Researcher: The target is a YncE family protein from Bacillus cereus.

Target sequence: PFGIALSPNGLTAYVTNFGDNTVSIVNLTTQIITGTIPTFNFPVDIAISPDGLTAYVTNVGDNTVSIVNLTTQAITGTIPAFNFPAYLTLSPNGLTAYVTNHTGNTVSIVSLTTQAITGTISGFN

Starting minibinder: SLKKRVKKLARKAKKAKRLREEMFEKVLNSEEFKDFDPNSPKDQKAFYDAIVEKSPELQKLNQEIEDLLFNN

Co-folded model of the target and the binder:
């Protein structure tokens, strides 16, 4: 496992399994894996929306961010065209994501409402 | 007890993320990975293994997180 995020209610953890291309779902009360979300591509980082309903997972294998519905425990969309997107942070209101692109030393600004890159911050070294 | 364990887990997860970010930059800029190909699954695996291998603090922290996640 490489990345971990906790649900806002503190009952569930989500763990990215880089080599297995999955995310494990862990019940924090029972301390048991209760499910596995498949079909990621070298998943590294994960963040959960403030309402606890959506997760976003960076995939360094195909330069995407997966959108995961946490109620259905399924990938429901994919945001393409990142460039080695290793790290992800959400704005406090959950409407914006910032994704580091380590190739090129930029940060993509992502609208989570439109599920699209809307800007790029450059100049990092 | 659950609330206490979740609080510890959140603290350790945040610390691990920060340490992984620091090690990511260190390993990416190392001589060992000067020819790193991000489109190569073999290179990707070696790179992420090195992040953990080169940081005893991250190894310990990962074990502590695993212990808090699972009844160890």
């Amino acid at each position: 496992p490489f990345g971990i995020a906790l649900s806002p209610n503190g009952l569930t953890a989500y763990v990215t399994n880089f080599g297995d291309n999955t995310v494990s779902i862990v019940n924090l009360t029972t301390q048991i894996i209760t499910g596995t979300i498949p079909t990621f591509n070298f998943p590294v980082d994960i963040a959960i929306s403030p309402d606890g309903l959506t997760a976003y997972v960076t995939n360094v294998g195909d330069n995407t961010v997966s959108i995961v519905n946490l109620t259905t425990q399924a990938i429901t969309g994919t945001i393409p065209a990142f460039n080695f997107p290793a790290y992800l942070t959400l704005s406090p209101n959950g409407l914006t994501a910032y994704v580091t692109n380590h190739t090129g030393n930029t940060v993509s600004i992502v609208s989570l409402t439109t599920q699209a890159i809307t800007g790029t911050i450059s100049g990092f070294n | 007890s659950l609330k206490k364990r979740v609080k510890k887990l959140a603290r350790k997860a945040k610390k691990a993320k920060r340490l992984r970010e620091e090690m990511f930059e260190k390993v990416l800029n190392s001589e060992e990975f000067k020819d790193f190909d991000p489109n190569s699954p073999k290179d990707q695996k070696a790179f992420y293994d090195a992040i953990v291998e080169k940081s005893p603090e991250l190894q310990k922290l990962n074990q502590e997180i695993e212990d808090l996640l699972f009844n160890n």

All structures and effects on binding discussed here are computed, with nothing measured by experiment.

Do L2Q and Y48F together make the binder bind the target better?

Modeller: Yes, predicted binding goes up. In the binder's first helix, L2 rests against target L28 and T29, while Q2 hydrogen-bonds to T29. In the second helix, F48 keeps the tyrosine's contacts with target F2, F18, V44 and V60 and adds F42, F84 and A86, a largely hydrophobic patch. Either replacement could be responsible, and both enter the baseline.

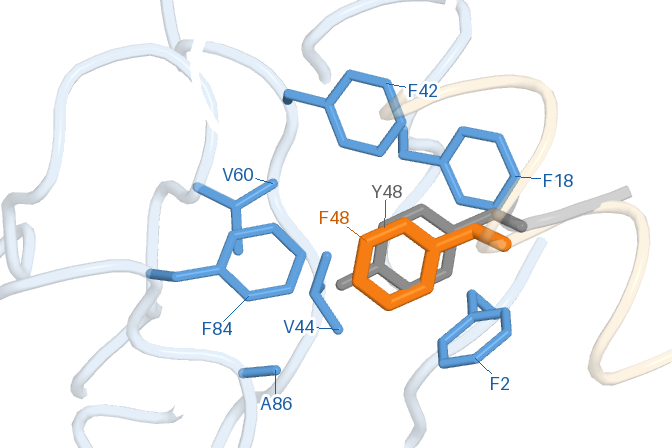
Y48F, with the old side chain gray, the new one orange and target residues blue, including F2, F18, F42 and F84. Throughout, dashed lines are the polar contacts of just the one model drawn; the text goes by what most predictions agree on, which may be fewer bonds.

Researcher: Do E21I and L69I leave binding unchanged?

Modeller: No, modelled binding goes down, so both are dropped. Binder I21 lies against target Y87, as the glutamate does. In the third helix, I69 keeps target I4 and adds V26, L28 and a backbone hydrogen bond to Q31, while binder V6 loses target L28. These contacts don't readily explain the decline.

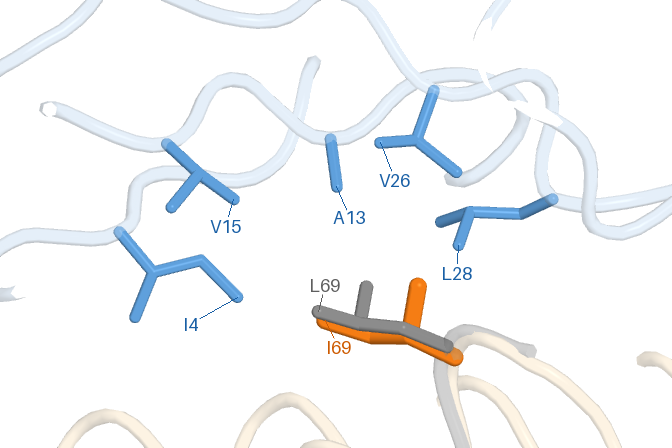
L69I with target I4, V26 and L28.

Researcher: Would A10G and F48Q be worth keeping?

Modeller: No, predicted binding declines. Binder position 10 only grazes target L6 either way, but Q48 retains just F18 from the phenylalanine's target patch. A polar amide probably covers that surface poorly, though glycine may also loosen the first helix.

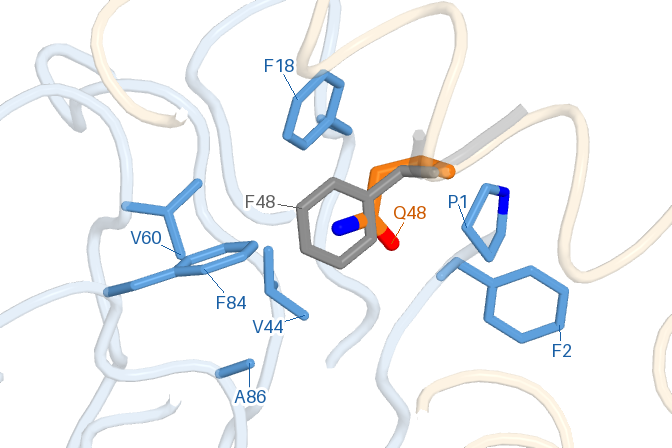
F48Q with target F2, F18, V44, V60 and F84.

Researcher: Does L9F improve binding?

Modeller: No, the mutant is predicted to bind far worse. Binder L9 sits against target L6 and L28, whereas F9 meets I4, L6 and A13. Further away, binder K17 loses its hydrogen bond to the backbone of target L88. I infer that the ring is too bulky here and shifts the first helix.

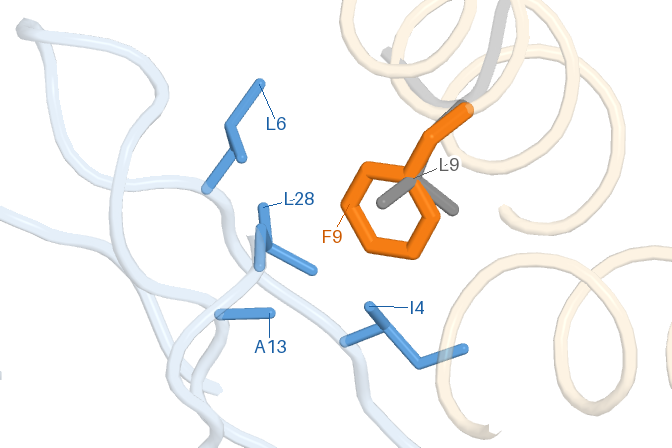
L9F with target I4, L6, A13 and L28.

Researcher: Does binding stay the same with F24H?

Modeller: No, computed binding rises, and H24 joins the baseline. In the binder's first helix, F24 contacts target F84, A86 and H102. Histidine keeps F84 and both touches and hydrogen-bonds to Y87. A smaller ring with polar nitrogens seems to suit this mixed aromatic and polar surface.

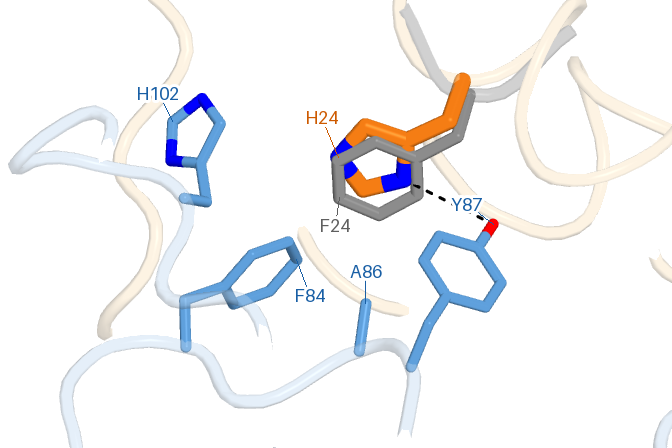
F24H with target F84, A86, Y87 and H102.

Researcher: Are K17L and F48A worth adopting?

Modeller: No, predicted binding falls sharply, and the mutant cannot be placed reliably on the target. Leucine cannot form binder K17's salt bridge to target D45 or its hydrogen bond to the L88 backbone, and alanine removes the ring from the hydrophobic patch. Both losses could matter, but this mutant doesn't separate them.

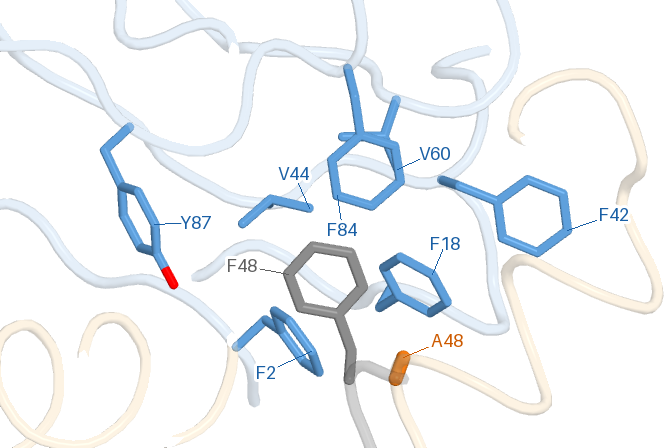
F48A with target F2, F18, F42, V44, V60 and F84.

Researcher: Does F48S by itself give better binding?

Modeller: No, it is predicted to bind much worse. Serine retains target F2 and F18 but loses F42, V44, V60, F84 and A86, and binder loop residue P38 also leaves target F84 and T103. This isolates position 48 and suggests that its ring anchors this part of the interface.

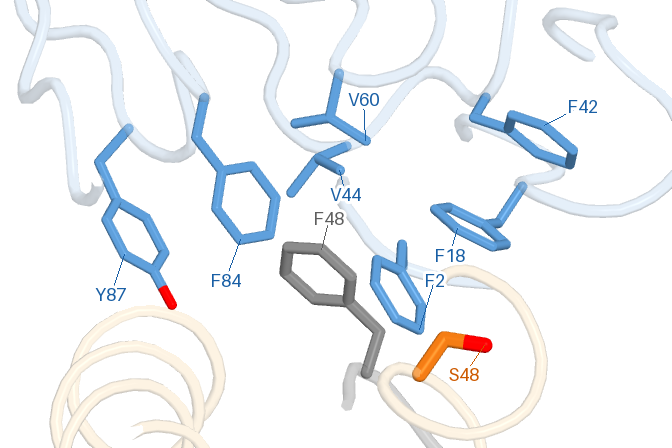
F48S with target F2, F18, F42, V44, V60 and F84.

Researcher: Does R20H leave binding unchanged?

Modeller: Yes, essentially unchanged in the prediction, so the baseline keeps R20. That first-helix arginine hydrogen-bonds to the backbone of target F2. Histidine gives this up for a further hydrogen bond to target Y87 while still touching F2, which looks like an even trade.

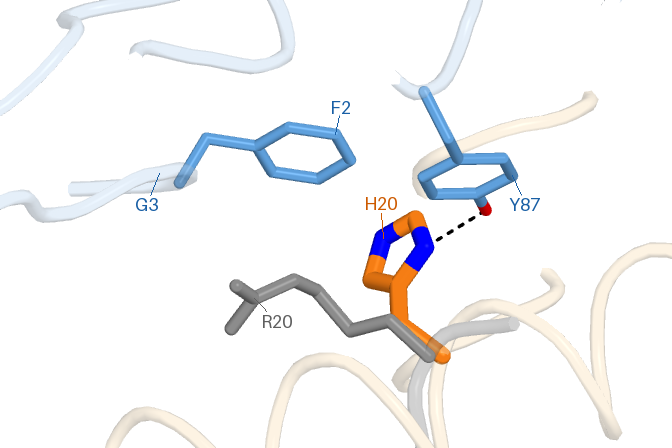
R20H with target F2, G3 and Y87.

Researcher: Would Q44Y and N71Y be worth keeping?

Modeller: Not especially; modelled binding hardly moves. Binder Q44, in the second helix, touches target F42 and hydrogen-bonds to the V60 backbone. Tyrosine loses that bond but spreads over target F18, F42, V60 and F84. Near the binder's C-terminus, Y71 only brushes target Q31, which asparagine lies against. Gains and losses may cancel, and neither replacement stays.

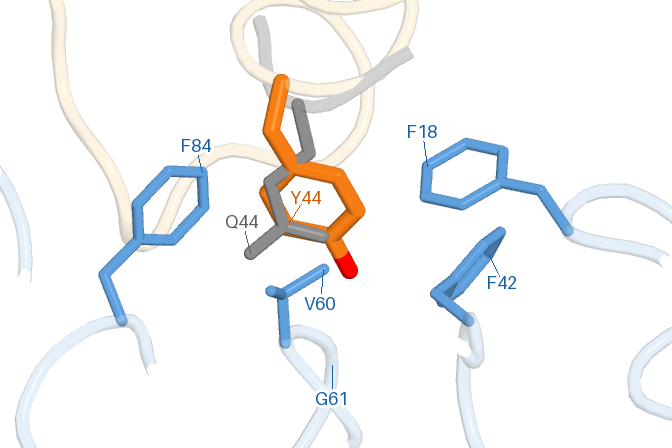
Q44Y with target F18, F42, V60 and F84.

Researcher: Does K17D strengthen binding?

Modeller: No, predicted binding weakens and K17 stays. The binder loses both the salt bridge to target D45 and the hydrogen bond to the L88 backbone. Aspartate also puts a negative charge beside D45, probably turning attraction into repulsion.

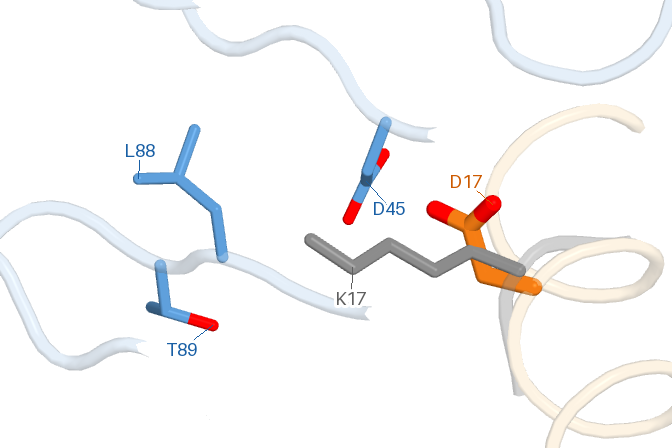
K17D with target D45, L88 and T89.

Researcher: Is binding unaffected by E21Q and Q44L?

Modeller: Yes, the prediction is about the same, and the baseline stands. Binder Q21 still leans on target Y87, so the negative charge seems dispensable. Binder L44 exchanges the hydrogen bond to target V60 for nonpolar contact with F42, V60 and F84, with no clear net gain for the pair.

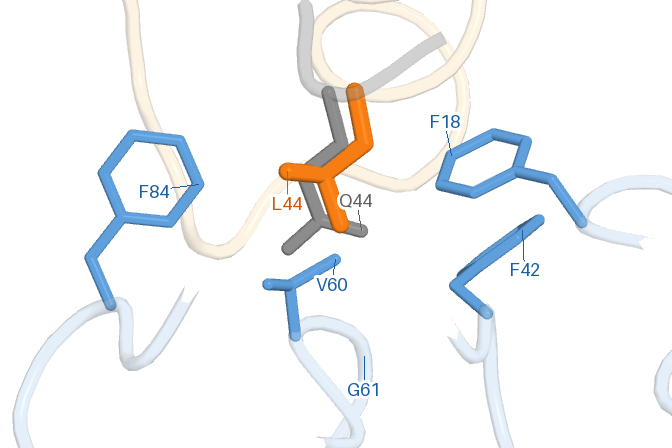
Q44L with target F18, F42, V60 and F84.

Researcher: Is A16Y worth taking on?

Modeller: Not especially; computed binding barely changes, so it is left out. Binder A16 has no consistent target contact, and tyrosine only skims target P1 and F2. Binder K17 shifts from target D45 and L88 to the I4 backbone, while binder R20 takes over the salt bridge, perhaps compensating.

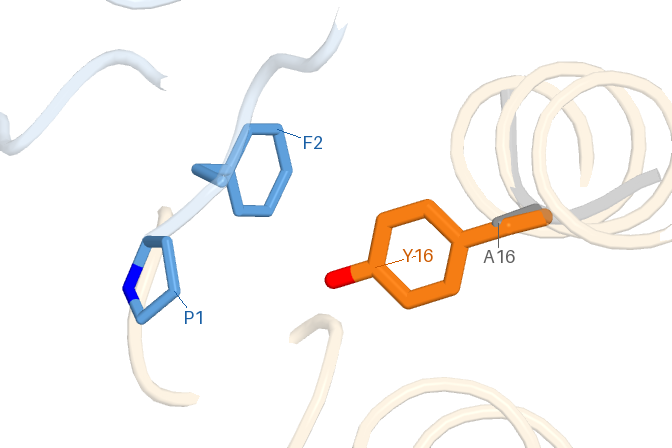
A16Y with target P1 and F2.

Researcher: Do A13P and H24F make the binder bind better?

Modeller: No, it is expected to bind far worse. Binder P13 makes more contact with target I4 than alanine does, but proline lacks the backbone NH a helix needs and may distort the first helix. F24 loses the hydrogen bond to target Y87 and undoes an earlier gain. Both plausibly contribute.

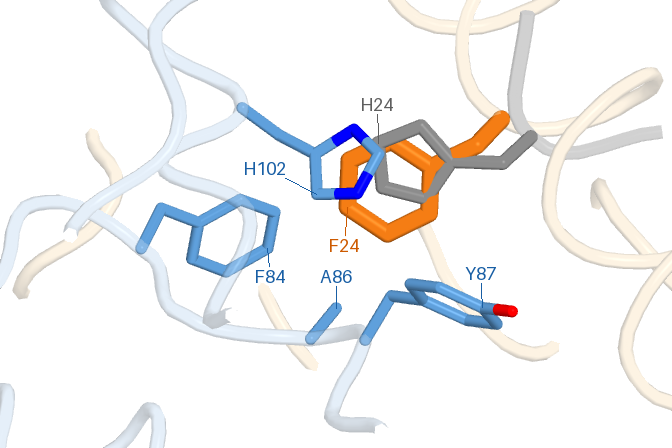
H24F with target F84, A86, Y87 and H102.

Researcher: Does the binder's L28S leave binding as it is?

Modeller: Yes, predicted binding is about level, and the leucine stays. Either side chain only grazes target H102, so this first-helix position seems peripheral to the interface.

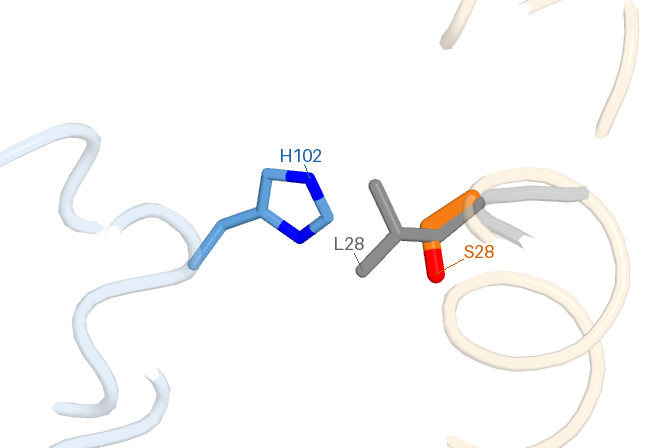
Binder L28S with target H102.

Researcher: Would R20H, E21M, Q44L and F48Y be worth keeping together?

Modeller: Yes, predicted binding improves, and all four enter the baseline. Binder H20 leaves target F2 and adds a hydrogen bond to Y87 as binder H24 loses its own. M21 lies against target Y87, as the glutamate does, and binder K17 now touches that ring too. Binder L44 covers target F42, V60 and F84, while Y48 holds F2, F18, V44 and F84 but relinquishes F42, V60 and A86.

The leucine may cover some of what the tyrosine leaves. Still, R20H alone and Q44L with E21Q are both about neutral in the predictions, and no single replacement can take the credit.

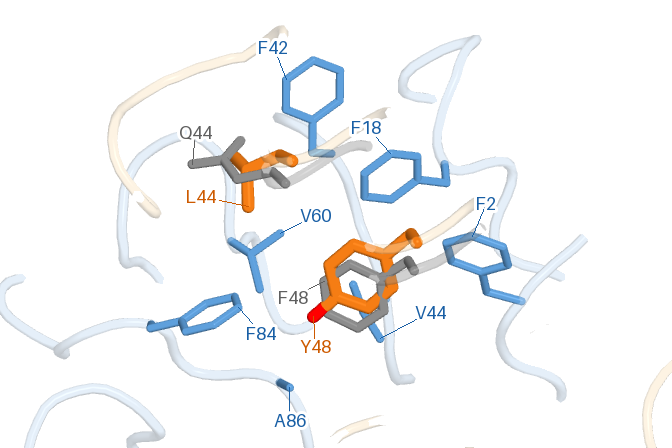
F48Y and Q44L with target F2, F18, F42, V44, V60 and F84.

Researcher: Does K45E improve binding?

Modeller: No, modelled binding stays about the same, so K45 remains. Both side chains at this second-helix position touch target F42. That contact probably uses the carbon part of the chain, leaving the charge unimportant.

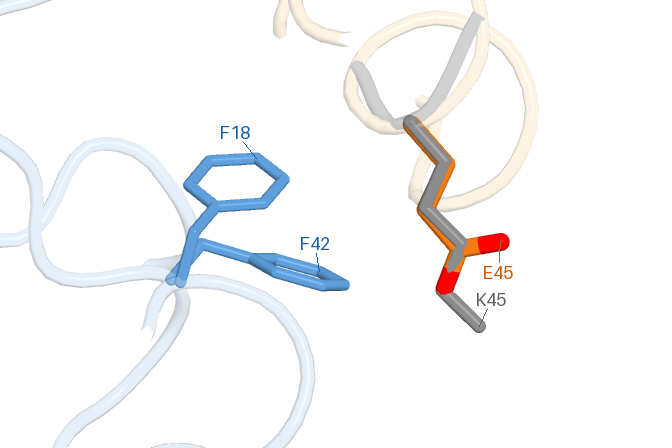
K45E with target F18 and F42.

Researcher: Do H20Y, H24Y, I65W and F70S leave binding unchanged?

Modeller: No, predicted binding drops steeply, with no dependable bound arrangement. Larger rings replace both binder histidines beside target Y87, and tryptophan replaces I65, which only brushes target I4. Serine removes the ring that binder F70 lays on target V26 and I33. Crowding and lost hydrophobic contact are both possible causes, and none of these is kept.

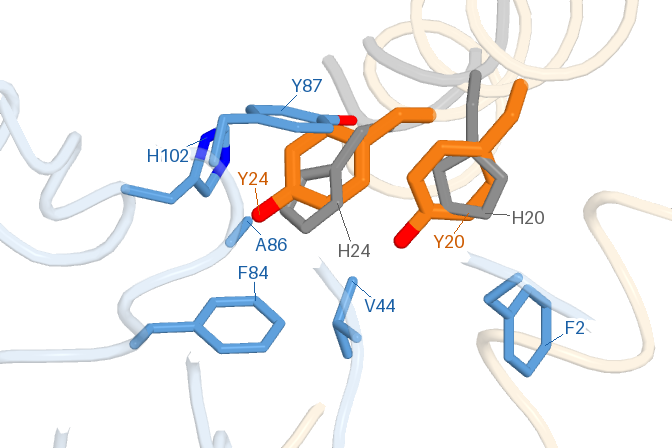
H24Y and H20Y with target F2, F84, Y87 and H102.

Researcher: Are A13I, V52I, F70M and N71K worth adopting?

Modeller: Not especially; computed binding changes little, and the baseline holds. Binder I13 reaches target I4 and L6, and I52 meets target F2, where the smaller residues make only glancing contact. M70 keeps target V26 and I33 and adds I32, while K71 gains a main-chain hydrogen bond with Q31. Possibly offsetting this, binder V6 loses target L28 and binder L9 loses I4.

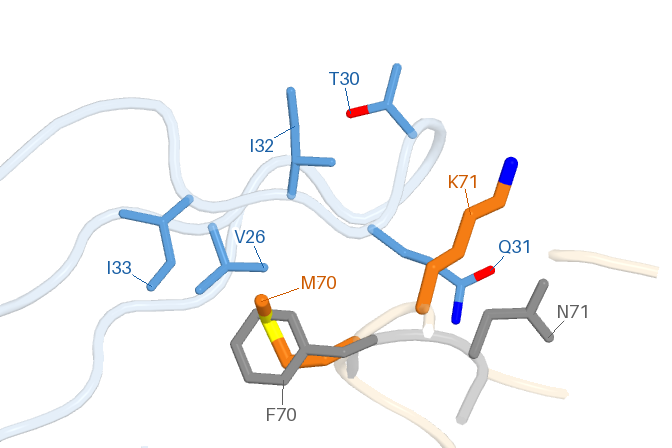
F70M and N71K with target V26, Q31, I32 and I33.

Researcher: Do L9M and Y48W give better binding?

Modeller: No, the mutant is predicted to bind worse. Binder M9 keeps target I4 and L6 and adds L28. W48 keeps target F18, V44 and F84 but loses F2, and binder L44 comes away from target V60. Tryptophan may be too large for the patch, though methionine could share the blame.

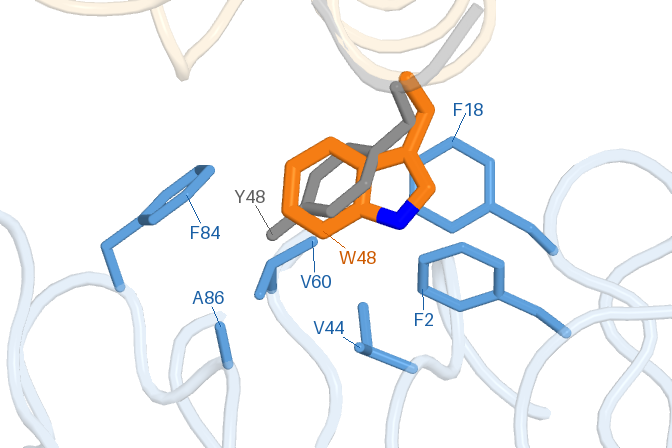
Y48W with target F2, F18, V44, V60 and F84.

Researcher: Which design comes out best overall?

Modeller: The baseline carrying L2Q, R20H, E21M, F24H and Q44L, with position 48 back at its original tyrosine. It is predicted to bind far better than the start, with a confidently modelled interface.

Final sequence: SQKKRVKKLARKAKKAKRLHMEMHEKVLNSEEFKDFDPNSPKDLKAFYDAIVEKSPELQKLNQEIEDLLFNN

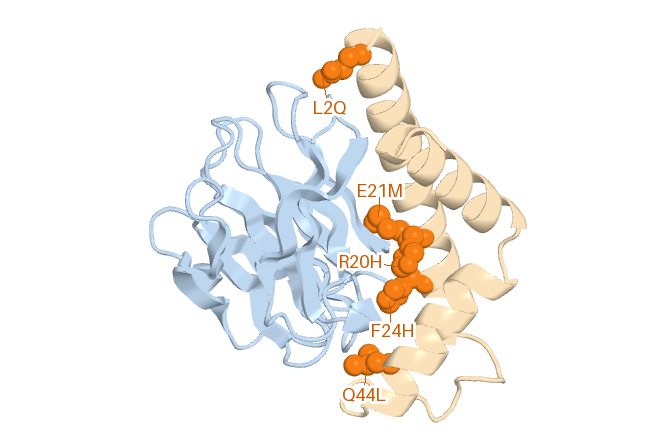
The final complex, with the target pale blue, the binder pale orange and side chains that differ from the start as orange spheres.

Researcher: What does this target want from a binder?

Modeller: The predictions favor phenylalanine or tyrosine at binder position 48, on the patch around target F2, F18, V44 and F84, with leucine at binder 44 a compatible neighbor. They favor lysine at binder 17, facing target D45 and the L88 backbone, and leucine at binder 9, beside target I4 and L6. Around target Y87, histidine is preferred to phenylalanine at binder 24, while H20 and M21 have support only as part of a combination. Binder 70 covers target V26 and I33 with phenylalanine, and methionine appears tolerated. Binder 28 and 45 accept quite different side chains.

They disfavor serine at binder 48, a negative charge at 17 and phenylalanine at 9. Alanine, glutamine or tryptophan at 48 and proline or glycine within the first helix also look risky, although those appear only alongside other replacements. Extra contacts alone often bring no predicted gain, so preserving the aromatic anchor and the pairing with target D45 comes first.